# Nanobody design against a TFIIS-type domain-containing protein

The target is a TFIIS-type domain-containing protein from a marine sediment metagenome.

Target sequence: MFEDLVKIKKQGKYIENANPNICPYCNSFSITQYAIRQLSPETYERIAKCGMCNKEWHIIYDRYMISATIVF

Starting nanobody, numbered sequentially along the chain: QVQLQESGGGLVQAGGSLRLSCAASGSISSDDVMGWYRQAPGKQRELVAVIREGRTKYADSVKGRFTISRDNAKNTVYLQMDSLRPEDTAVYYCNANRFLPDFQSYWGQGTQVTVSS

A model of the two together, with the target as the first chain:
Amino acid sequence: MFEDLVKIKKQGKYIENANPNICPYCNSFSITQYAIRQLSPETYERIAKCGMCNKEWHIIYDRYMISATIVF
Amino acid sequence: QVQLQESGGGLVQAGGSLRLSCAASGSISSDDVMGWYRQAPGKQRELVAVIREGRTKYADSVKGRFTISRDNAKNTVYLQMDSLRPEDTAVYYCNANRFLPDFQSYWGQGTQVTVSS
Repeated sequence: MFEDLVKIKKQGKYIENANPNICPYCNSFSITQYAIRQLSPETYERIAKCGMCNKEWHIIYDRYMISATIVF
Repeated sequence: QVQLQESGGGLVQAGGSLRLSCAASGSISSDDVMGWYRQAPGKQRELVAVIREGRTKYADSVKGRFTISRDNAKNTVYLQMDSLRPEDTAVYYCNANRFLPDFQSYWGQGTQVTVSS
């Protein structure tokens, strides 16, 4: 978990404590999330796509799905 | 399908308290993440609090003043808001996120909370 987040922070832009229901580019609520993958015992990754602007990003969740980090 | 109905909003003086309720209809399980978001005029909707299986997370601005809780038997989530401030004025939205098998997100219509100084 900690190591995975450090790798993400080193690679680029991210938003911690994100709202997973809103597109970070256009603020639309038209979001599809798919392709769930467990990165570690404590973290999951999903791919999200906006139905309005068609941009994609990654969301890293804790294992309880209550904390989200958006990764660009 | 899931429908969410908020109640408990209103006008309150600074320092006061309100308790918001969100009743869910349809099949909601303890595995769904439920929570409260708020939106002030001209601002983005922001996370206030979320709860899943007894684990909670709060926005820093409300920690120590707001408490989220959930009654699984009633399919209802609550937000106890104490020590209210004028900057807490917003429309408060109930949210439920289901992650499996596919991501599904459900929203209530919102309830207005206004805190006067």

Every structure and binding outcome here is predicted, and none is measured.

## V50I, F103I and S105H

This candidate combines V50I in CDR2 with F103I and S105H in CDR3, and it ranks worse than the starting nanobody. Originally, Val50 rests against target Ile66, Phe103 lies on target Gln33, and Ser105 hydrogen-bonds to target Asn21. The candidate cannot be placed reliably, so the cost of losing the aromatic ring cannot be separated from that of enlarging the other side chains.

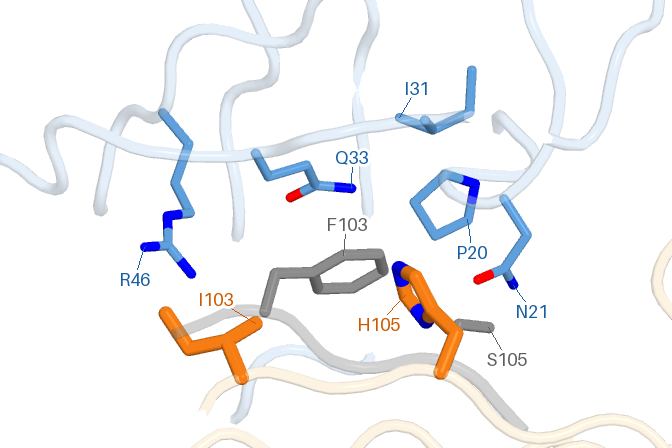
F103I and S105H overlaid on the starting pose near target Asn21 and Gln33, with old side chains gray, new ones orange and target residues blue. In every panel, a dashed line is a polar contact in that particular model; only those that persist from model to model count as bonds in the text.

## S105P

With S105P alone, predicted binding is about the same, and the parent sequence stays as it is. Proline trades the serine's hydrogen bond to target Asn21 for packing against it. Binder Tyr37 gains a hydrogen bond to Asn21 and the Pro101 backbone gains one to target Arg46, while binder Gln44 loses its bond to target Asn27. These shifts may offset one another.

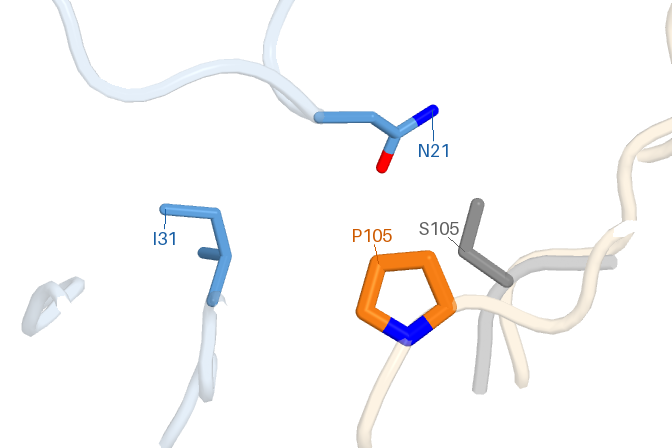
S105P beside target Asn21 and Ile31.

## K57H, N97Q and S105L

Together, K57H, N97Q and S105L make the nanobody less likely to bind, by the model. In the parent sequence, CDR2 Lys57 hydrogen-bonds to target Asn17 and Ser67 and lies against Ile66 and Ser67, while CDR3 Asn97 and Ser105 bond to target Asn21. Disturbing both polar patches may be too much, though the new pose is too uncertain to tell.

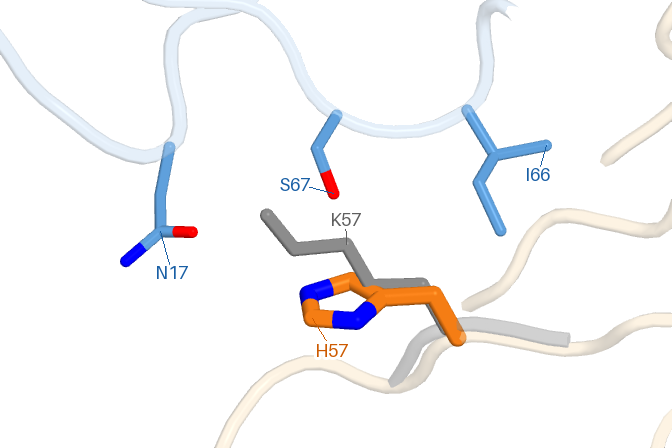
K57H superimposed on the parent pose, with target Asn17, Ile66 and Ser67.

## R55K, N97D and S105K

The candidate carrying R55K, N97D and S105K ranks worse and has no dependable pose. CDR2 Arg55 had stacked against and hydrogen-bonded to target Tyr64, close to the like charge of target Arg63. Lysine keeps that charge. The other substitutions replace neutral partners of target Asn21 with charged groups, which may be costly to bury.

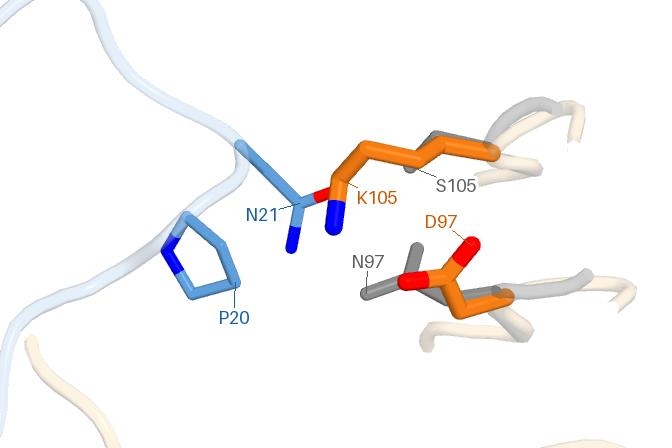
S105K and N97D laid onto the parent pose near target Pro20 and Asn21.

## V33A, P101L and F103Y

Predicted binding is weaker with V33A, P101L and F103Y. In the parent sequence, CDR1 Val33 contacts target Met65 and Ile66, Pro101 grazes target Arg46, and Phe103 meets target Gln33. Alanine offers less nonpolar surface and removing proline may loosen CDR3, but without a reliable pose these remain guesses.

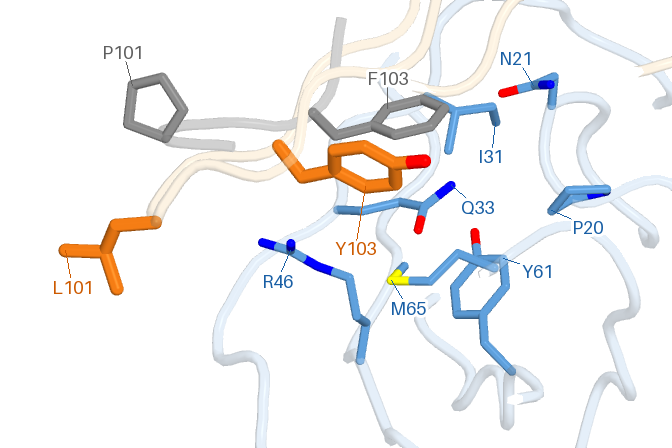
F103Y and P101L with target Gln33, Arg46 and neighboring residues.

## R55H and N97E

Pairing R55H with N97E gives a candidate that ranks worse. The substitutions alter the binder's partners for target Tyr64 and Asn21, respectively, and the model finds no convincing placement. Glutamate adds both length and charge where a compact amide had fitted, which is one plausible cause.

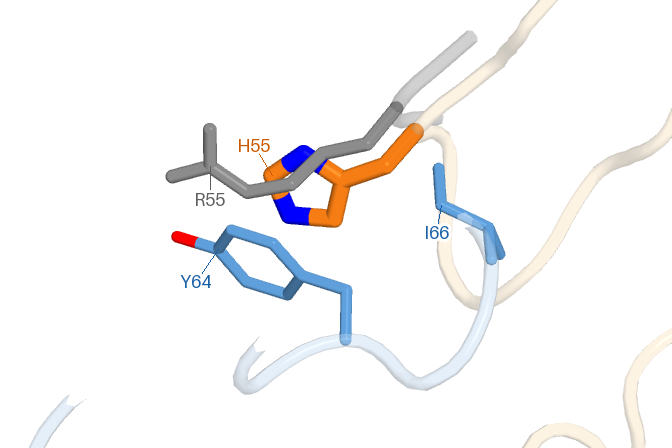
R55H beside target Tyr64 and Ile66.

## R55Y, N95R and N97Q

With R55Y, N95R and N97Q, the model rates the nanobody less likely to bind. Besides changing the residue against target Tyr64, this candidate lengthens both CDR3 asparagines that hydrogen-bond to target Asn21. Its own contacts are unresolved, but crowding around Asn21 is a reasonable suspicion.

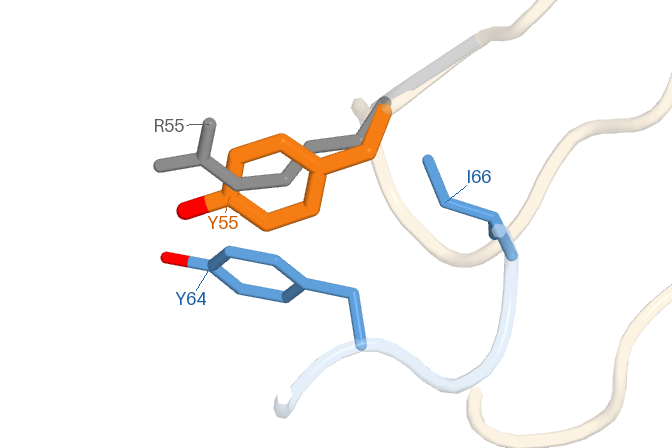
R55Y overlaid on the parent pose near target Tyr64 and Ile66.

## R55H, L100G and F103W

The combination of R55H, L100G and F103W ranks better and becomes the parent sequence. His55 still lies against target Tyr64, without the arginine's hydrogen bond or its like charge near target Arg63. Leu100 had no consistent contact, whereas Gly100 hydrogen-bonds through its backbone to target Arg46. The larger ring of Trp103 extends the packing from target Gln33 to Ile31 and Thr32.

Elsewhere, binder Tyr37 gains a bond to target Asn21. The binder loses the packing of Val33 on target Ile66 and of Arg52 on target Tyr64, along with the Phe99 backbone bond to Arg46. Less repulsion, a more flexible loop and broader packing could each contribute, but none is isolated here.

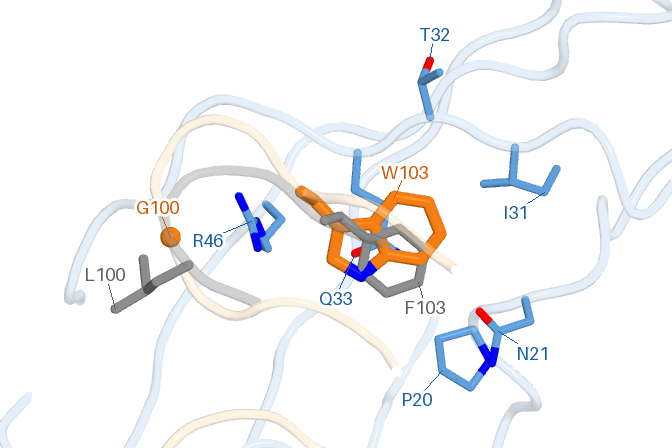
F103W and L100G with target Ile31, Thr32, Gln33 and Arg46.

## F99M

F99M, a single CDR3 substitution, makes predicted binding stronger and is carried forward. In the parent sequence, Phe99 sits against target Ile36 and Met65. Met99 contacts target Tyr61 and Met65 and restores the backbone hydrogen bond to target Arg46. A flexible nonpolar chain may fill this spot while letting the backbone settle. The gain comes despite losing binder Tyr37's bond to target Asn21 and Gln44's packing on target Asn27.

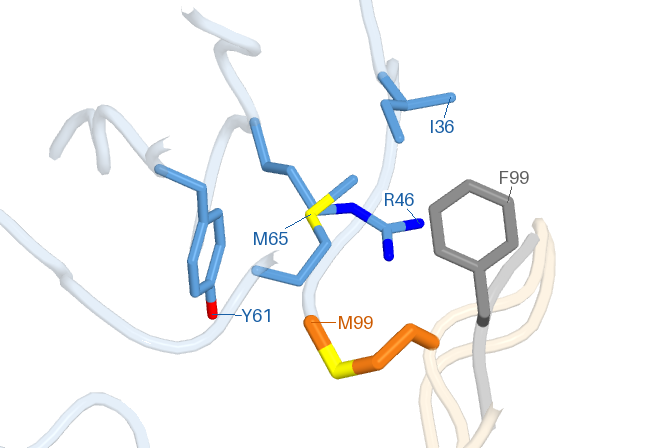
F99M among target Ile36, Arg46, Tyr61 and Met65.

## V50Q, N97T and G100Q

The candidate with V50Q, N97T and G100Q ranks far worse, and its placement is uncertain. A polar group replaces the valine against target Ile66, a shorter branched residue replaces the asparagine bonded to target Asn21, and the glycine bonded to target Arg46 acquires a side chain. Any of these could be responsible.

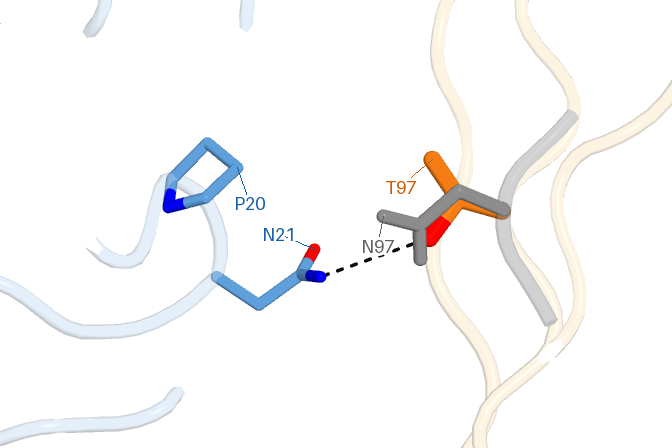
N97T next to target Pro20 and Asn21.

## N95L and G100D

N95L with G100D weakens predicted binding. Leu95 touches target Asn21 but cannot reproduce the amide's hydrogen bond, and Asp100 gives up the backbone bond to target Arg46. Binder Met99 also loses its bond to Arg46, Gln44 its bond to target Asn27, and Val33 its contact with target Met65. New hydrogen bonds from binder Tyr37 to target Asn19 and Asn21 apparently do not compensate.

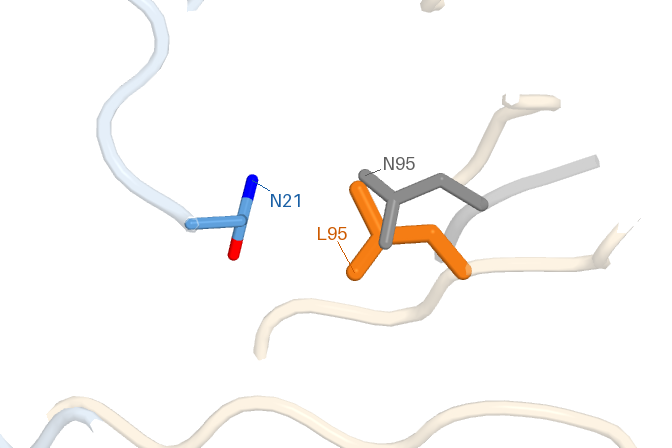
N95L beside target Asn21.

## M99F and W103Y

M99F and W103Y leave the nanobody far less likely to bind, by the model. Phe99 keeps the packing on target Tyr61 and Met65 but drops the backbone bond to Arg46. Trp103 had covered target Asn21, Ile31 and Gln33. Tyr103 packs only on Gln33, although it bonds backbone to backbone with that residue and, like binder Tyr37, gains a hydrogen bond to Asn21.

The loss exceeds the earlier gain from F99M, so the tyrosine probably adds harm. Broad ring contact seems to matter more here than extra hydrogen bonds.

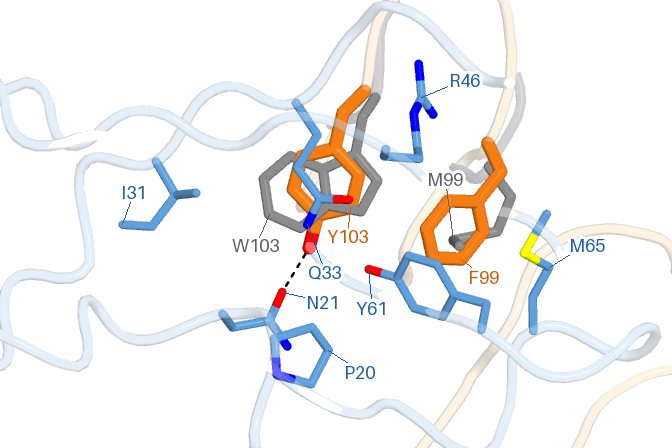
W103Y and M99F with target Asn21, Ile31, Gln33, Arg46, Tyr61 and Met65.

## I51T and R52P

The neighboring CDR2 substitutions I51T and R52P rank far worse. Position 51 only brushes target Ile66 before and after. Arg52 had hydrogen-bonded to the backbone of target Tyr64, whereas proline merely skims Tyr64 and Ile66. Binder Lys57 also loses its bond to target Asn17 and its packing on Ser67, which suggests a shifted loop. Farther away, binder Gln44 loses its bond to target Asn27, and Tyr37 gains one to target Asn21.

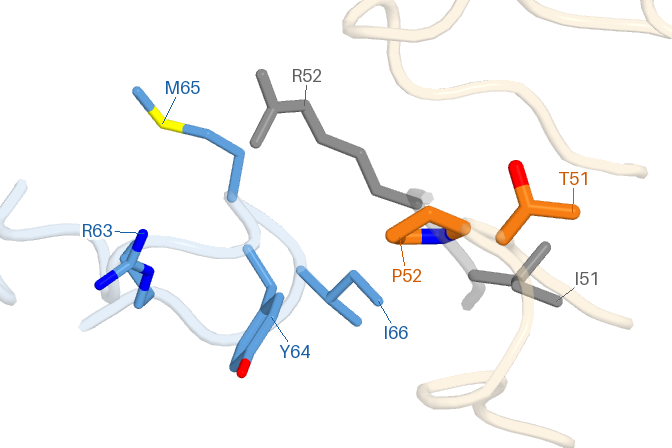
R52P and I51T along target Arg63, Tyr64, Met65 and Ile66.

## M99V

On its own, M99V gives weaker predicted binding. Valine retains contact with target Met65 but loses Tyr61 and the backbone bond to Arg46. Binder Trp103 picks up target Tyr61 while leaving Ile31. A short, branched side chain appears unable to span the surface that methionine covers.

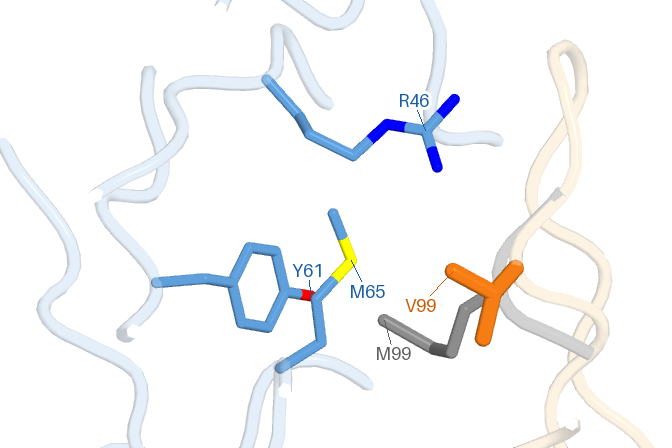
M99V near target Arg46, Tyr61 and Met65.

## G100D and S105L

Combining G100D and S105L makes binding far less likely, by the model, and yields no trustworthy pose. In the parent sequence, these positions hydrogen-bond to target Arg46 and Asn21. Proline was tolerated at 105 earlier, so the missing hydroxyl is an unlikely sole cause. Leucine's bulk or the exchange of glycine for aspartate may matter more.

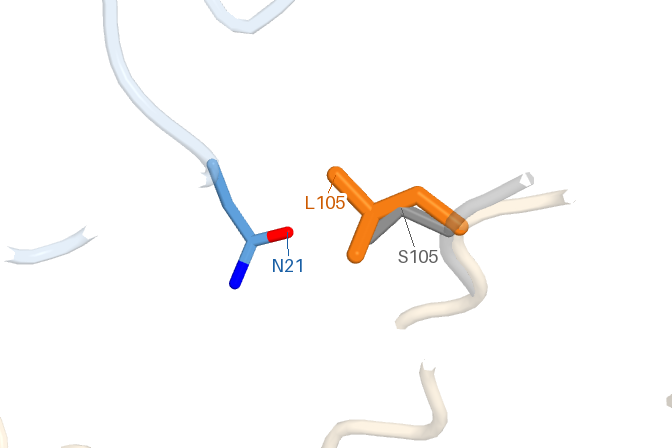
S105L superimposed on the parent pose beside target Asn21.

## K57N and A59G

With K57N and A59G in CDR2, predicted binding is far stronger, and both enter the parent sequence. Asn57 keeps the lysine's hydrogen bond to target Asn17 and its packing on Ile66 and Ser67. It no longer packs on Asn17, but adds a bond to the Ile66 backbone. Gly59 lightly touches Asn17, where alanine had no steady contact.

Binder Asp60 and the Tyr58 backbone now also bond to target Asn17, and binder Gln44 regains its packing on target Asn27. The smaller residues may let this segment lie closer to the target, though their separate contributions are unknown.

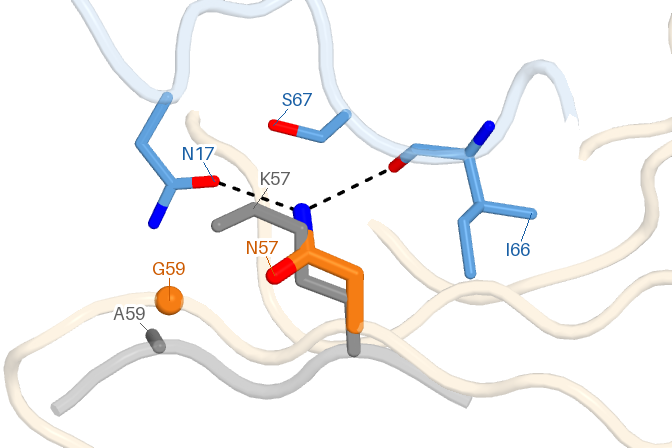
K57N and A59G with target Asn17, Ile66 and Ser67.

## I51L and N97L

The candidate bearing I51L and N97L ranks far worse and cannot be positioned with confidence. Ile51 had only marginal contact with target Ile66, while Asn97 made a hydrogen bond to target Asn21 that a leucine side chain cannot. That points toward position 97, although Leu51 could also disturb the nanobody's own packing.

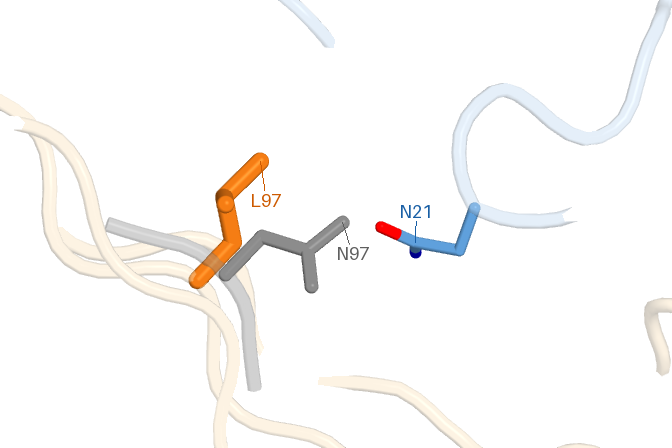
N97L next to target Asn21.

## V33E, V50A and H55Y

V33E, V50A and H55Y together give far weaker predicted binding. The parent residues rest against target Met65, Ile66 and Tyr64, respectively. No reliable pose emerges, but a charge beside methionine and a smaller side chain against isoleucine would both plausibly suit this nonpolar stretch poorly.

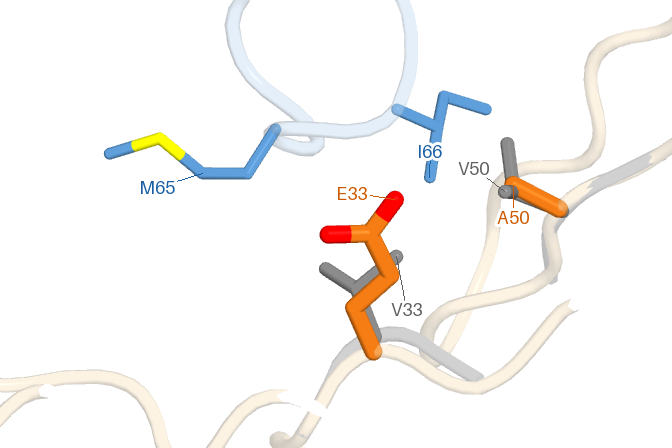
V33E and V50A laid onto the parent pose near target Met65 and Ile66.

## The final design: R55H, K57N, A59G, F99M, L100G and F103W

The best candidate overall carries these six substitutions. It ranks far better than the starting nanobody, and its interface is predicted with confidence.

Final sequence: QVQLQESGGGLVQAGGSLRLSCAASGSISSDDVMGWYRQAPGKQRELVAVIREGHTNYGDSVKGRFTISRDNAKNTVYLQMDSLRPEDTAVYYCNANRMGPDWQSYWGQGTQVTVSS

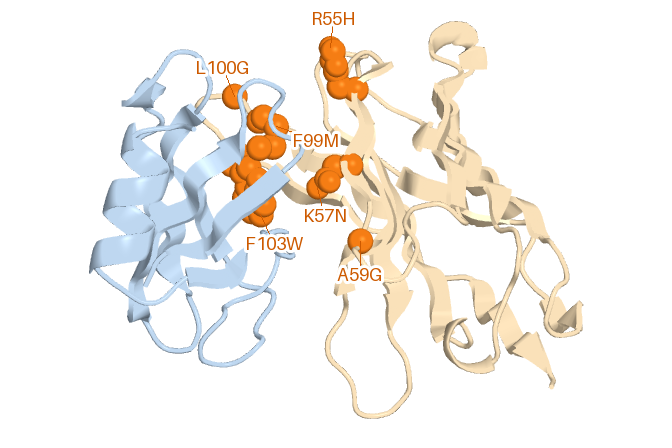
The whole final complex, with the target pale blue, the binder pale orange and side chains that differ from the start as orange spheres.

## What this target wants from a binder

Along target Tyr64 to Ile66, the predictions favor packing from binder His55, Val33 and Val50, with Arg52 and Asn57 hydrogen-bonding to the target backbone. Asn57 and Gly59 are favored as a pair, with binder Tyr58 and Asp60 joining the bonds to target Asn17. Framework residues Tyr37, Gln44, Arg45 and Trp107 cover the target surface from Asn19 to Phe29, though none was varied.

In CDR3, the predictions favor compact, neutral hydrogen-bonding residues around target Asn21: asparagine at 95 and 97, and serine at 105, where proline was also tolerated. They prefer flexible methionine at 99 over phenylalanine or valine against target Tyr61 and Met65. Glycine at 100 accompanies backbone bonding to target Arg46, and tryptophan at 103 provides a broad ring over target Ile31 and Gln33.

The predictions disfavor charge or bulk around target Asn21, smaller or polar replacements for binder Val33 and Val50, proline at 52, and glutamine or aspartate at 100. These cautions come from combined substitutions, so they are less certain than the preference at position 99, which was tested alone.